# A nanobody against a Rathayibacter DUF7882 protein

The surface covered by this nanobody combined helical stretches with adjoining loops, and it mixed charged side chains with nonpolar ones. It belonged to a DUF7882 domain-containing protein from Rathayibacter, of which the sequence below may be just one domain. Every structure and binding effect described here was predicted by computation, not measured.

Target sequence: MIFGAWRRRIVFDDRTLTHLRVALRTRMERGASFRLTWSTAGDGGYRSQAILVHPGSVLEYRFDGHHADLLNRAWLRELLGPTLSRDMVLTAEPV

Starting nanobody: EVQLLESGGGLVQPGGSLRLSCAASGRTTNILFMAWFRQAPGKERELVSEIIASRYISYADSVKGRFTISRDNSKNTLYLQMNSLKPEDTAVYYCNADGRYSSDYPDYWGQGTLVTVSS

The predicted pose of the binder on its target:
């Protein structure tokens, strides 16, 4: 994923990125502003990272593979949350 | 409450085409997921195709390239265009709608429409 005017590159696997695209675009199209928070593995544990997303944010979605499989409804509900302005916290795909 | 009514099922020869319709009525404003499922005799119900937020579409591998899901928001109607039909596509096809809050709202199902693919 490429974010913002400075074209920051943020790497997600294709399945995660497919779900993020749906959730981010759904919130942005409905006029929401929120933080996207995710963790990356580090030497002594996980590092938390965040970006501020709003309806005018510039996002580009780049996939390594082919069109994805069926989407996980539970995962999309977690990403969308109960309100569209709540922080979007990326966690592992639920079973 | 949401009510779903399927139509367009029938008997068709292999290689033929059908278009299924699902009319949604009632409190449709919180529907986030709409889908087609199918259930063949003696088999579990399976997801065929899904449309999310009226925009994001996915397909089961067995129907990719042959089936097309679409939604007309002005008519609150979900469609499934089925082309190149095979005997293994024979099933009862169900329309499904699901809201944003699955724990607070059960999903909704139509009564089903039978599709038979046979020579």
């Amino acid at each position: 994923m490429i974010f913002g005017a400075w074209r920051r590159r943020i790497v997600f696997d294709d399945r995660t990125l497919t779900h993020l695209r749906v959730a981010l675009r759904t919130r942005m199209e409905r006029g929401a502003s929120f933080r996207l928070t995710w963790s990356t593995a580090g030497d002594g544990g996980y590092r938390s990272q965040a970006i501020l997303v709003h309806p005018g944010s510039v996002l580009e979605y780049r996939f390594d593979g082919h069109h994805a499989d069926l989407l996980n409804r539970a995962w999309l509900r977690e990403l969308l949350g109960p309100t569209l302005s709540r922080d979007m916290v990326l966690t592992a795909e639920p079973v | 409450e949401v009510q779903l009514l399927e139509s367009g099922g029938g008997l068709v020869q292999p290689g033929g085409s059908l278009r299924l319709s699902c009319a949604a009525s009632g409190r449709t404003t919180n529907i986030l997921f709409m889908a087609w499922f199918r259930q063949a005799p003696g088999k579990e119900r399976e997801l065929v195709s899904e449309i999310i937020a009226s925009r994001y579409i996915s397909y089961a591998d067995s129907v990719k390239g042959r089936f097309t899901i679409s939604r007309d928001n002005s008519k609150n109607t979900l469609y499934l265009q089925m082309n190149s039909l095979k005997p293994e596509d024979t099933a009862v096809y169900y329309c499904n709608a699901d809201g944003r809050y699955s724990s607070d709202y059960p999903d909704y199902w139509g009564q089903g429409t039978l599709v038979t693919v046979s020579s």

Residues are numbered sequentially along each chain, not by an antibody scheme. In each round, a script made substitutions in the best design so far, and the variant was compared with that design. Substituted residues always belong to the nanobody.

## Contacts around the target's arginines

Round 1 changed phenylalanine 33 to tyrosine, tyrosine 56 to histidine and arginine 100 to glutamine. Phe33, in CDR1, had rested against the target's Arg73, Leu76 and Arg77. Tyr56, in CDR2, had touched Val22 and Arg25, hydrogen bonding to the latter. Arg100, in CDR3, had lain along Leu80 and Leu84 and bonded to the Gly81 backbone, close to the like charge of Arg30. The calculation strongly disfavored the combination and yielded no reliable pose. More polar rings may have suited the nonpolar contacts poorly, but no single substitution could be blamed.

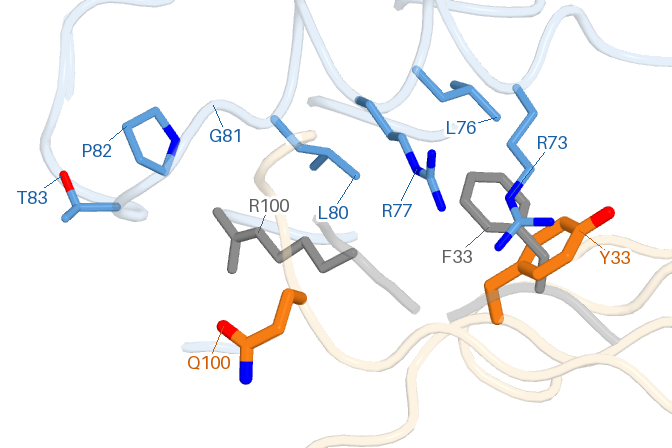
Arginine 100 to glutamine and phenylalanine 33 to tyrosine near the target's Arg73, Leu76, Arg77 and Leu80, with old side chains gray, new ones orange and target residues blue. Dashes in these pictures mark polar contacts in a single prediction; only those that persist from model to model count as bonds in the text.

Round 2 took serine 58 to threonine and glycine 99 to aspartate. Ser58 had grazed the target's Asp69 and Leu70, while the backbone of Gly99 had hydrogen bonded to Arg77. This pair was disfavored, and its placement was uncertain. Glycine allows backbone shapes that other residues resist, so replacing it may have strained CDR3.

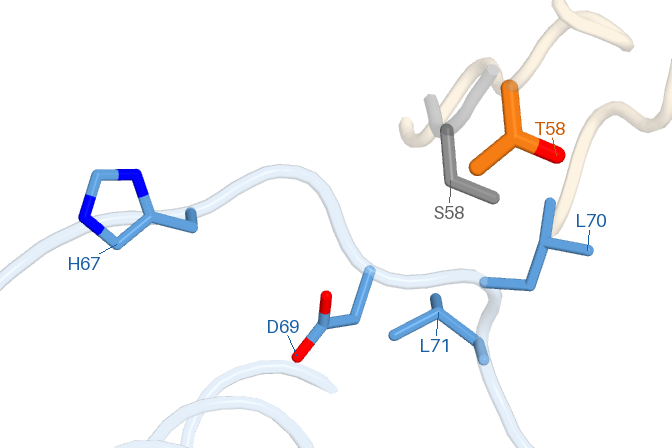
Serine 58 to threonine beside the target's Asp69 and Leu70.

Round 3 changed only glutamate 50 to arginine, at a CDR2 position that had formed a salt bridge with the target's Arg73. The reversal was heavily disfavored. No trustworthy complex emerged, but a bulky positive group facing another arginine would probably have replaced attraction with repulsion.

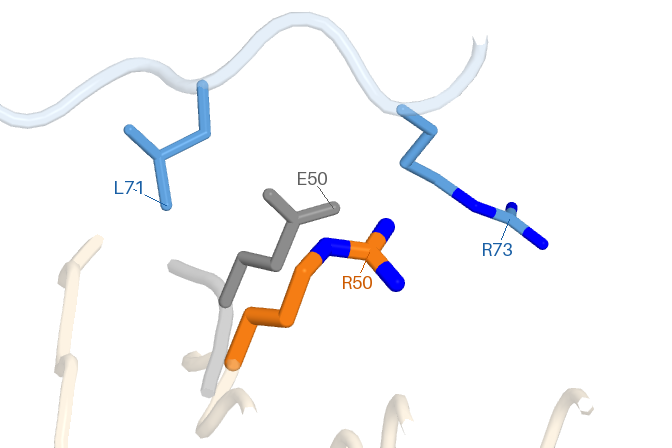
Glutamate 50 to arginine near the target's Leu71 and Arg73.

Round 4 combined serine 58 to asparagine, aspartate 98 to tyrosine and arginine 100 to glutamate. Ser58 had skimmed the target's Asp69 and Leu70, Asp98 had formed salt bridges with Arg73 and Arg77, and Arg100 had reached Leu80 and Leu84. The calculation disfavored the set and could not place it with confidence. Losing the salt bridges and bringing an acid near the leucines were both possible costs.

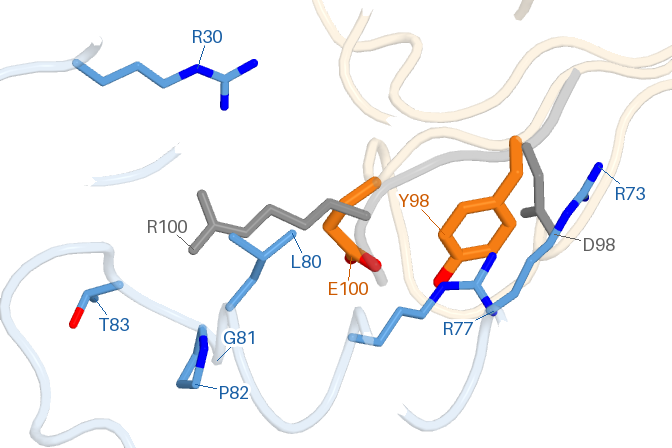
Arginine 100 to glutamate and aspartate 98 to tyrosine, laid onto the earlier pose near the target's Arg30, Arg73, Arg77 and Leu80.

Round 5 changed aspartate 98 to asparagine alone, keeping the shape of the residue that bridged the target's Arg73 and Arg77 while removing its charge. It was disfavored, with no dependable pose. A side chain this short may have needed its charge to hold the arginines.

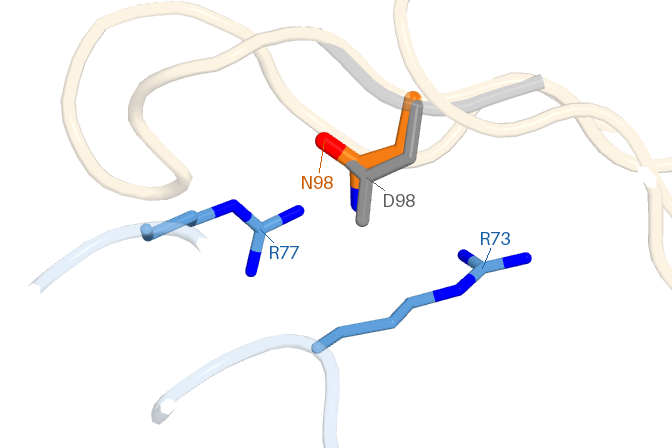
Aspartate 98 to asparagine beside the target's Arg73 and Arg77.

Round 6 paired arginine 55 to lysine with aspartate 98 to valine. Arg55, in CDR2, had formed a salt bridge with the target's Glu29 but also sat near the positive Arg25; Asp98 had engaged Arg73 and Arg77. The variant was strongly disfavored and its pose unresolved. Lysine would have kept the unfavorable charge near Arg25, and valine could offer the arginines no polar partner.

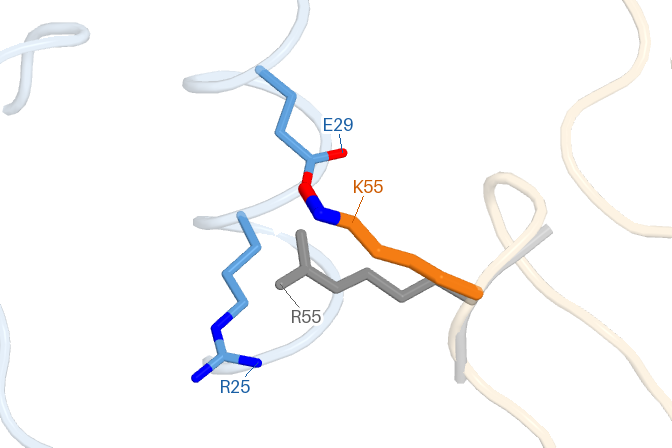
Arginine 55 to lysine near the target's Arg25 and Glu29.

In round 7 came phenylalanine 33 to isoleucine and glycine 99 to leucine, affecting the ring against the target's Arg73, Leu76 and Arg77 and the backbone bonded to Arg77. These too were disfavored, without a credible pose. Either the lost flat surface or the added bulk in CDR3 might have been responsible. The starting nanobody remained the best design so far.

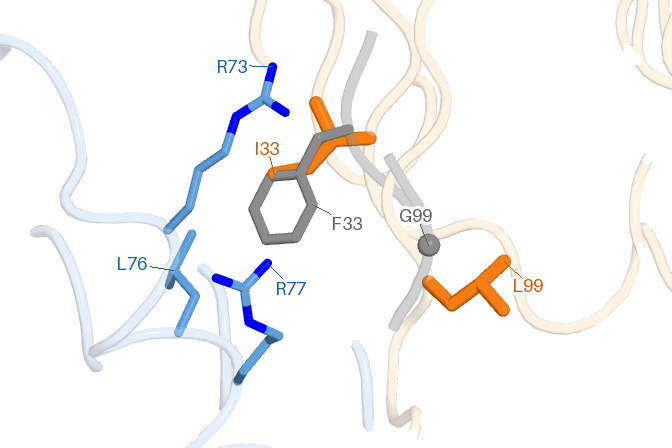
Phenylalanine 33 to isoleucine and glycine 99 to leucine near the target's Arg73, Leu76 and Arg77.

## CDR2 and its surroundings

Round 8 changed arginine 55 to phenylalanine, removing the charge that lay near the target's Glu29 and Arg25. The calculation favored it, and it was carried forward. The new ring settled against Val22 and Arg25. The nanobody's Tyr56 left Arg25, met Thr18 and hydrogen bonded to the backbone of His67 and Asp69. An arginine has a nonpolar stem and a flat tip, both good partners for an aromatic ring. That packing, relief from repulsion and the shift of Tyr56 probably outweighed the lost salt bridge.

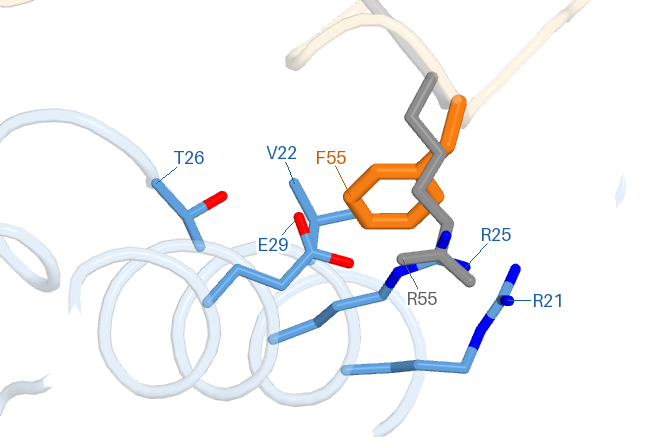
Arginine 55 to phenylalanine among the target's Arg21, Val22, Arg25 and Glu29.

Round 9 tried phenylalanine 33 to isoleucine with serine 58 to asparagine. Phe33 now touched the target's Arg73 and Leu76, and Ser58 touched Leu70. The pair was disfavored. Asn58 still met Leu70, but Ile33 reached only Arg73. Gains elsewhere, including a salt bridge from the nanobody's Asp107 to Arg77, did not compensate. Isoleucine may have been too small to span the site, although it was not tested alone.

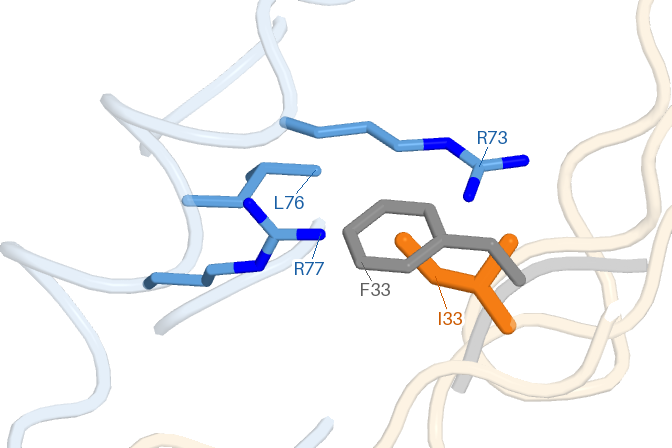
Phenylalanine 33 to isoleucine facing the target's Arg73, Leu76 and Arg77.

Round 10 changed phenylalanine 55 to glutamine, replacing the ring on the target's Val22 and Arg25. This was sharply disfavored by the calculation. Gln55 hydrogen bonded to Glu29, while the nanobody's Tyr56 returned to Arg25 and lost Thr18 and its bonds to the target backbone. Removing positive charge was apparently not enough; the ring itself seemed to matter.

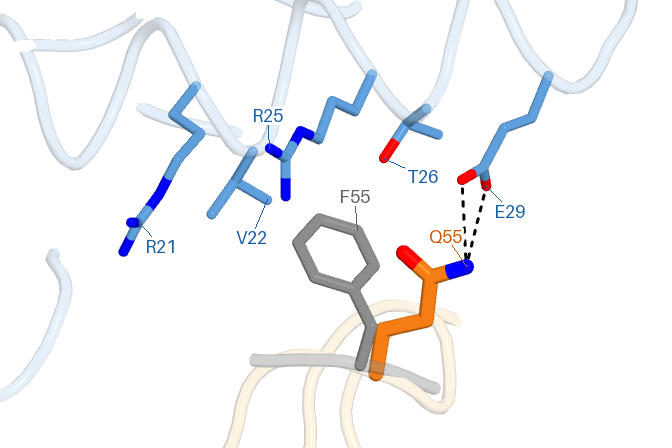
Phenylalanine 55 to glutamine near the target's Val22, Arg25 and Glu29.

Round 11 changed methionine 34 to glutamate, at a CDR1 position with no lasting target contact. The substitution was favored and joined Phe55 in the best design so far. Glu34 made no steady contact either. Elsewhere, the nanobody's Tyr59 formed a backbone hydrogen bond with the target's Ala68, and its Lys64 formed a salt bridge with Asp69, though its Asp61 also approached that acid. Any effect was presumably indirect, and the contacts did not explain how it arose. Because this position usually points into a nanobody's core, a charge there could also burden folding.

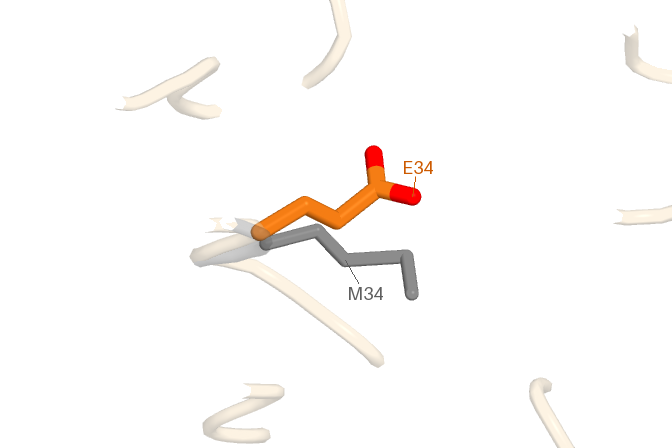
Methionine 34 to glutamate, with no target residue close enough to be drawn.

Round 12 joined phenylalanine 55 to aspartate with aspartate 98 to glutamate. Phe55 had covered the target's Arg21, Val22 and Arg25, and Asp98 had paired with Arg73 and Arg77. The calculation disfavored this by a wide margin. Glu98 kept those salt bridges, and Asp55 formed one with Arg25, but the ring's packing was gone. That loss was the likelier cause, consistent with round 10.

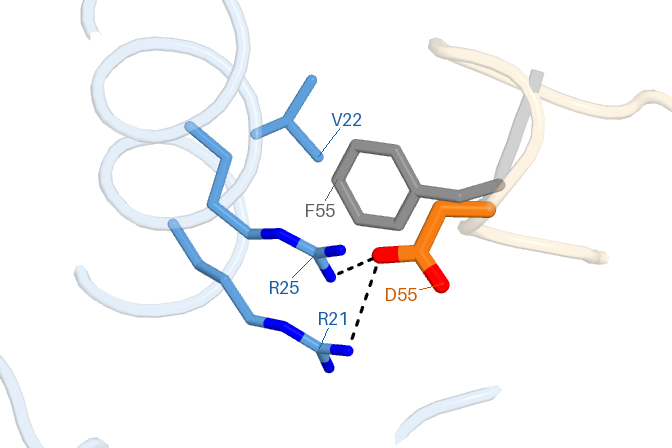
Phenylalanine 55 to aspartate beside the target's Arg21, Val22 and Arg25.

## CDR3 and the edges of the site

Round 13 changed aspartate 98 to glutamine and arginine 100 to leucine. Asp98 still bridged the target's Arg73 and Arg77, whereas Arg100 by now only brushed Arg77. Together the substitutions were favored, and both were kept. Gln98 lay against Arg77 and hydrogen bonded to it. Leu100 nestled against Arg30 and Leu84, with its backbone bonded to Arg77, while the nanobody's Tyr101 left Pro82. Leucine plausibly supplied nonpolar contact without repelling Arg30. Glutamine may have reached better than the asparagine of round 5, or Leu100 may have offset a cost at position 98.

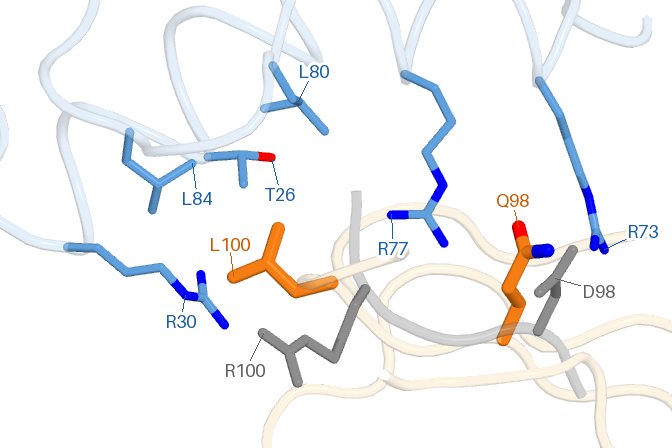
Arginine 100 to leucine and aspartate 98 to glutamine near the target's Arg30, Arg73, Arg77 and Leu84.

Round 14 brought leucine 32 to isoleucine and serine 103 to glycine. Leu32, in CDR1, had lightly touched the target's Thr26, Arg77 and Leu80; Ser103 had no stable partner. The result was disfavored. Ile32 only grazed Arg30, and Gly103 stayed clear of the target. The nanobody's Phe33 gained Arg77 and its Leu100 gained Leu80, but its Tyr59 lost the bond to Ala68. These mixed shifts gave no clear explanation.

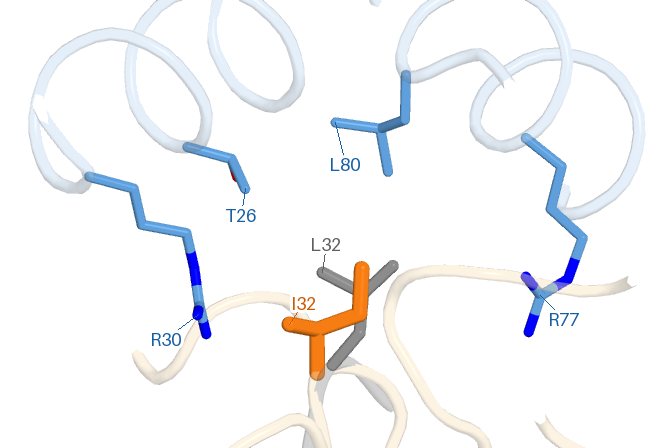
Leucine 32 to isoleucine near the target's Thr26, Arg30, Arg77 and Leu80.

Round 15 combined serine 58 to alanine, serine 103 to glycine and tyrosine 105 to tryptophan. Ser58 had touched the target's Leu70, while neither CDR3 residue had held a steady contact. The calculation favored the trio, which became part of the best design so far. Ala58 fitted against Asp69 and Leu70, Gly103 skimmed Pro82, and Trp105 lay across Arg77 and Leu80.

Other nanobody residues adjusted. Glu50 exchanged its Arg73 salt bridge for contact with Leu70 and a hydrogen bond to the Leu71 backbone. Gln98 gained a bond to Arg73, while Tyr59 and Gly99 lost their backbone bonds to the target. Tryptophan's broad ring was a plausible source of the gain, but no variant isolated it.

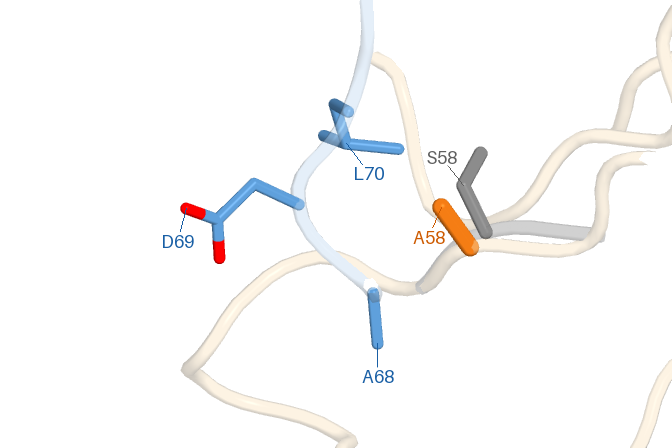
Serine 58 to alanine beside the target's Ala68, Asp69 and Leu70.

Round 16 changed glycine 103 to methionine, where the glycine had only just reached the target's Pro82. The calculation was essentially indifferent, so glycine stayed. Met103 found no steady partner, suggesting that the added side chain lay outside the interface.

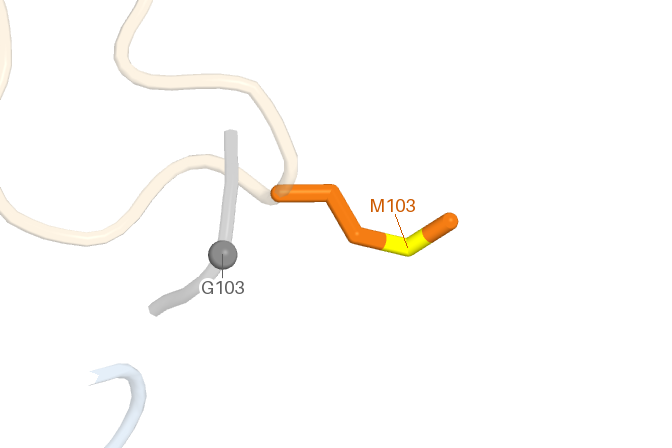
Glycine 103 to methionine, with no target residue near enough to show.

Round 17 changed serine 102 to asparagine. Ser102 had hydrogen bonded to the target's Arg77 at the start but no longer held any regular contact. The substitution was neither favored nor disfavored, and it was not kept. Asn102 also made no lasting contact, which probably explained the tie.

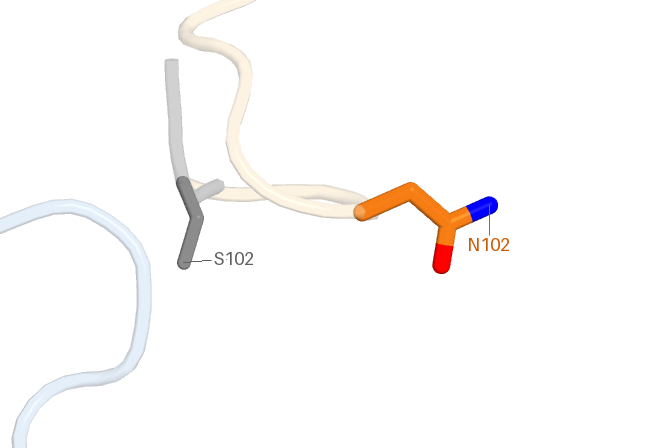
Serine 102 to asparagine, with the old binder laid onto the new pose and no target residue close enough to be drawn.

## What the target's surface asks of a binder

The best design overall came from round 15 and carried Glu34, Phe55, Ala58, Gln98, Leu100, Gly103 and Trp105. The calculation strongly favored it over the start and predicted its interface with confidence.

Final nanobody: EVQLLESGGGLVQPGGSLRLSCAASGRTTNILFEAWFRQAPGKERELVSEIIASFYIAYADSVKGRFTISRDNSKNTLYLQMNSLKPEDTAVYYCNAQGLYSGDWPDYWGQGTLVTVSS

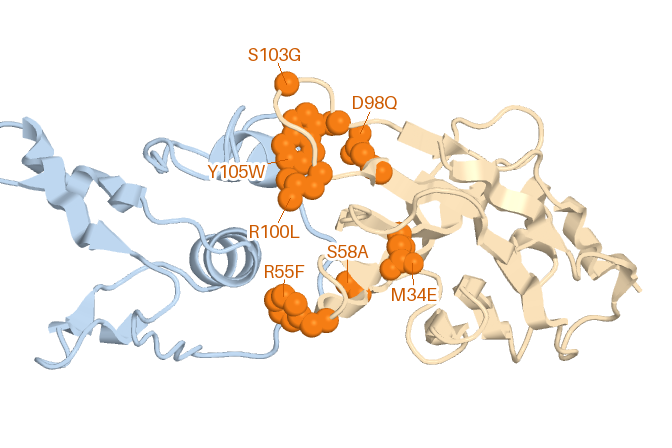
The final complex, with the target pale blue, the binder pale orange and side chains that differ from the start as orange spheres.

The predictions favored treating this target's arginines as packing surfaces as well as charges. The clearest preference was for an aromatic ring at binder position 55, over the target's Arg21, Val22 and Arg25. Beside it, Tyr56 reached Thr18, Val22, Leu71 and the Asp69 backbone. The binder's Leu47, Glu50, Ile52 and small Ala58 covered the loop around Leu70 and Leu71, with Lys64 pairing with Asp69.

Along the target's helix from Arg73 to Leu80, the favored design used Phe33 against Arg73 and Leu76, hydrogen-bonding side chains at 96 and 98, and Trp105 against Arg77 and Leu80. Nonpolar Leu100 met Arg30 and Leu84. Support for positions 33, 58, 98, 100 and 105 came from combined substitutions, so those choices were less certain. Glu34 helped for unexplained reasons, and positions 102 and 103 appeared tolerant.

The predictions argued against positive charge at 50, polar or charged replacements for the ring at 55, and asparagine in place of Asp98. More tentatively, they favored leaving Phe33 and Gly99 alone.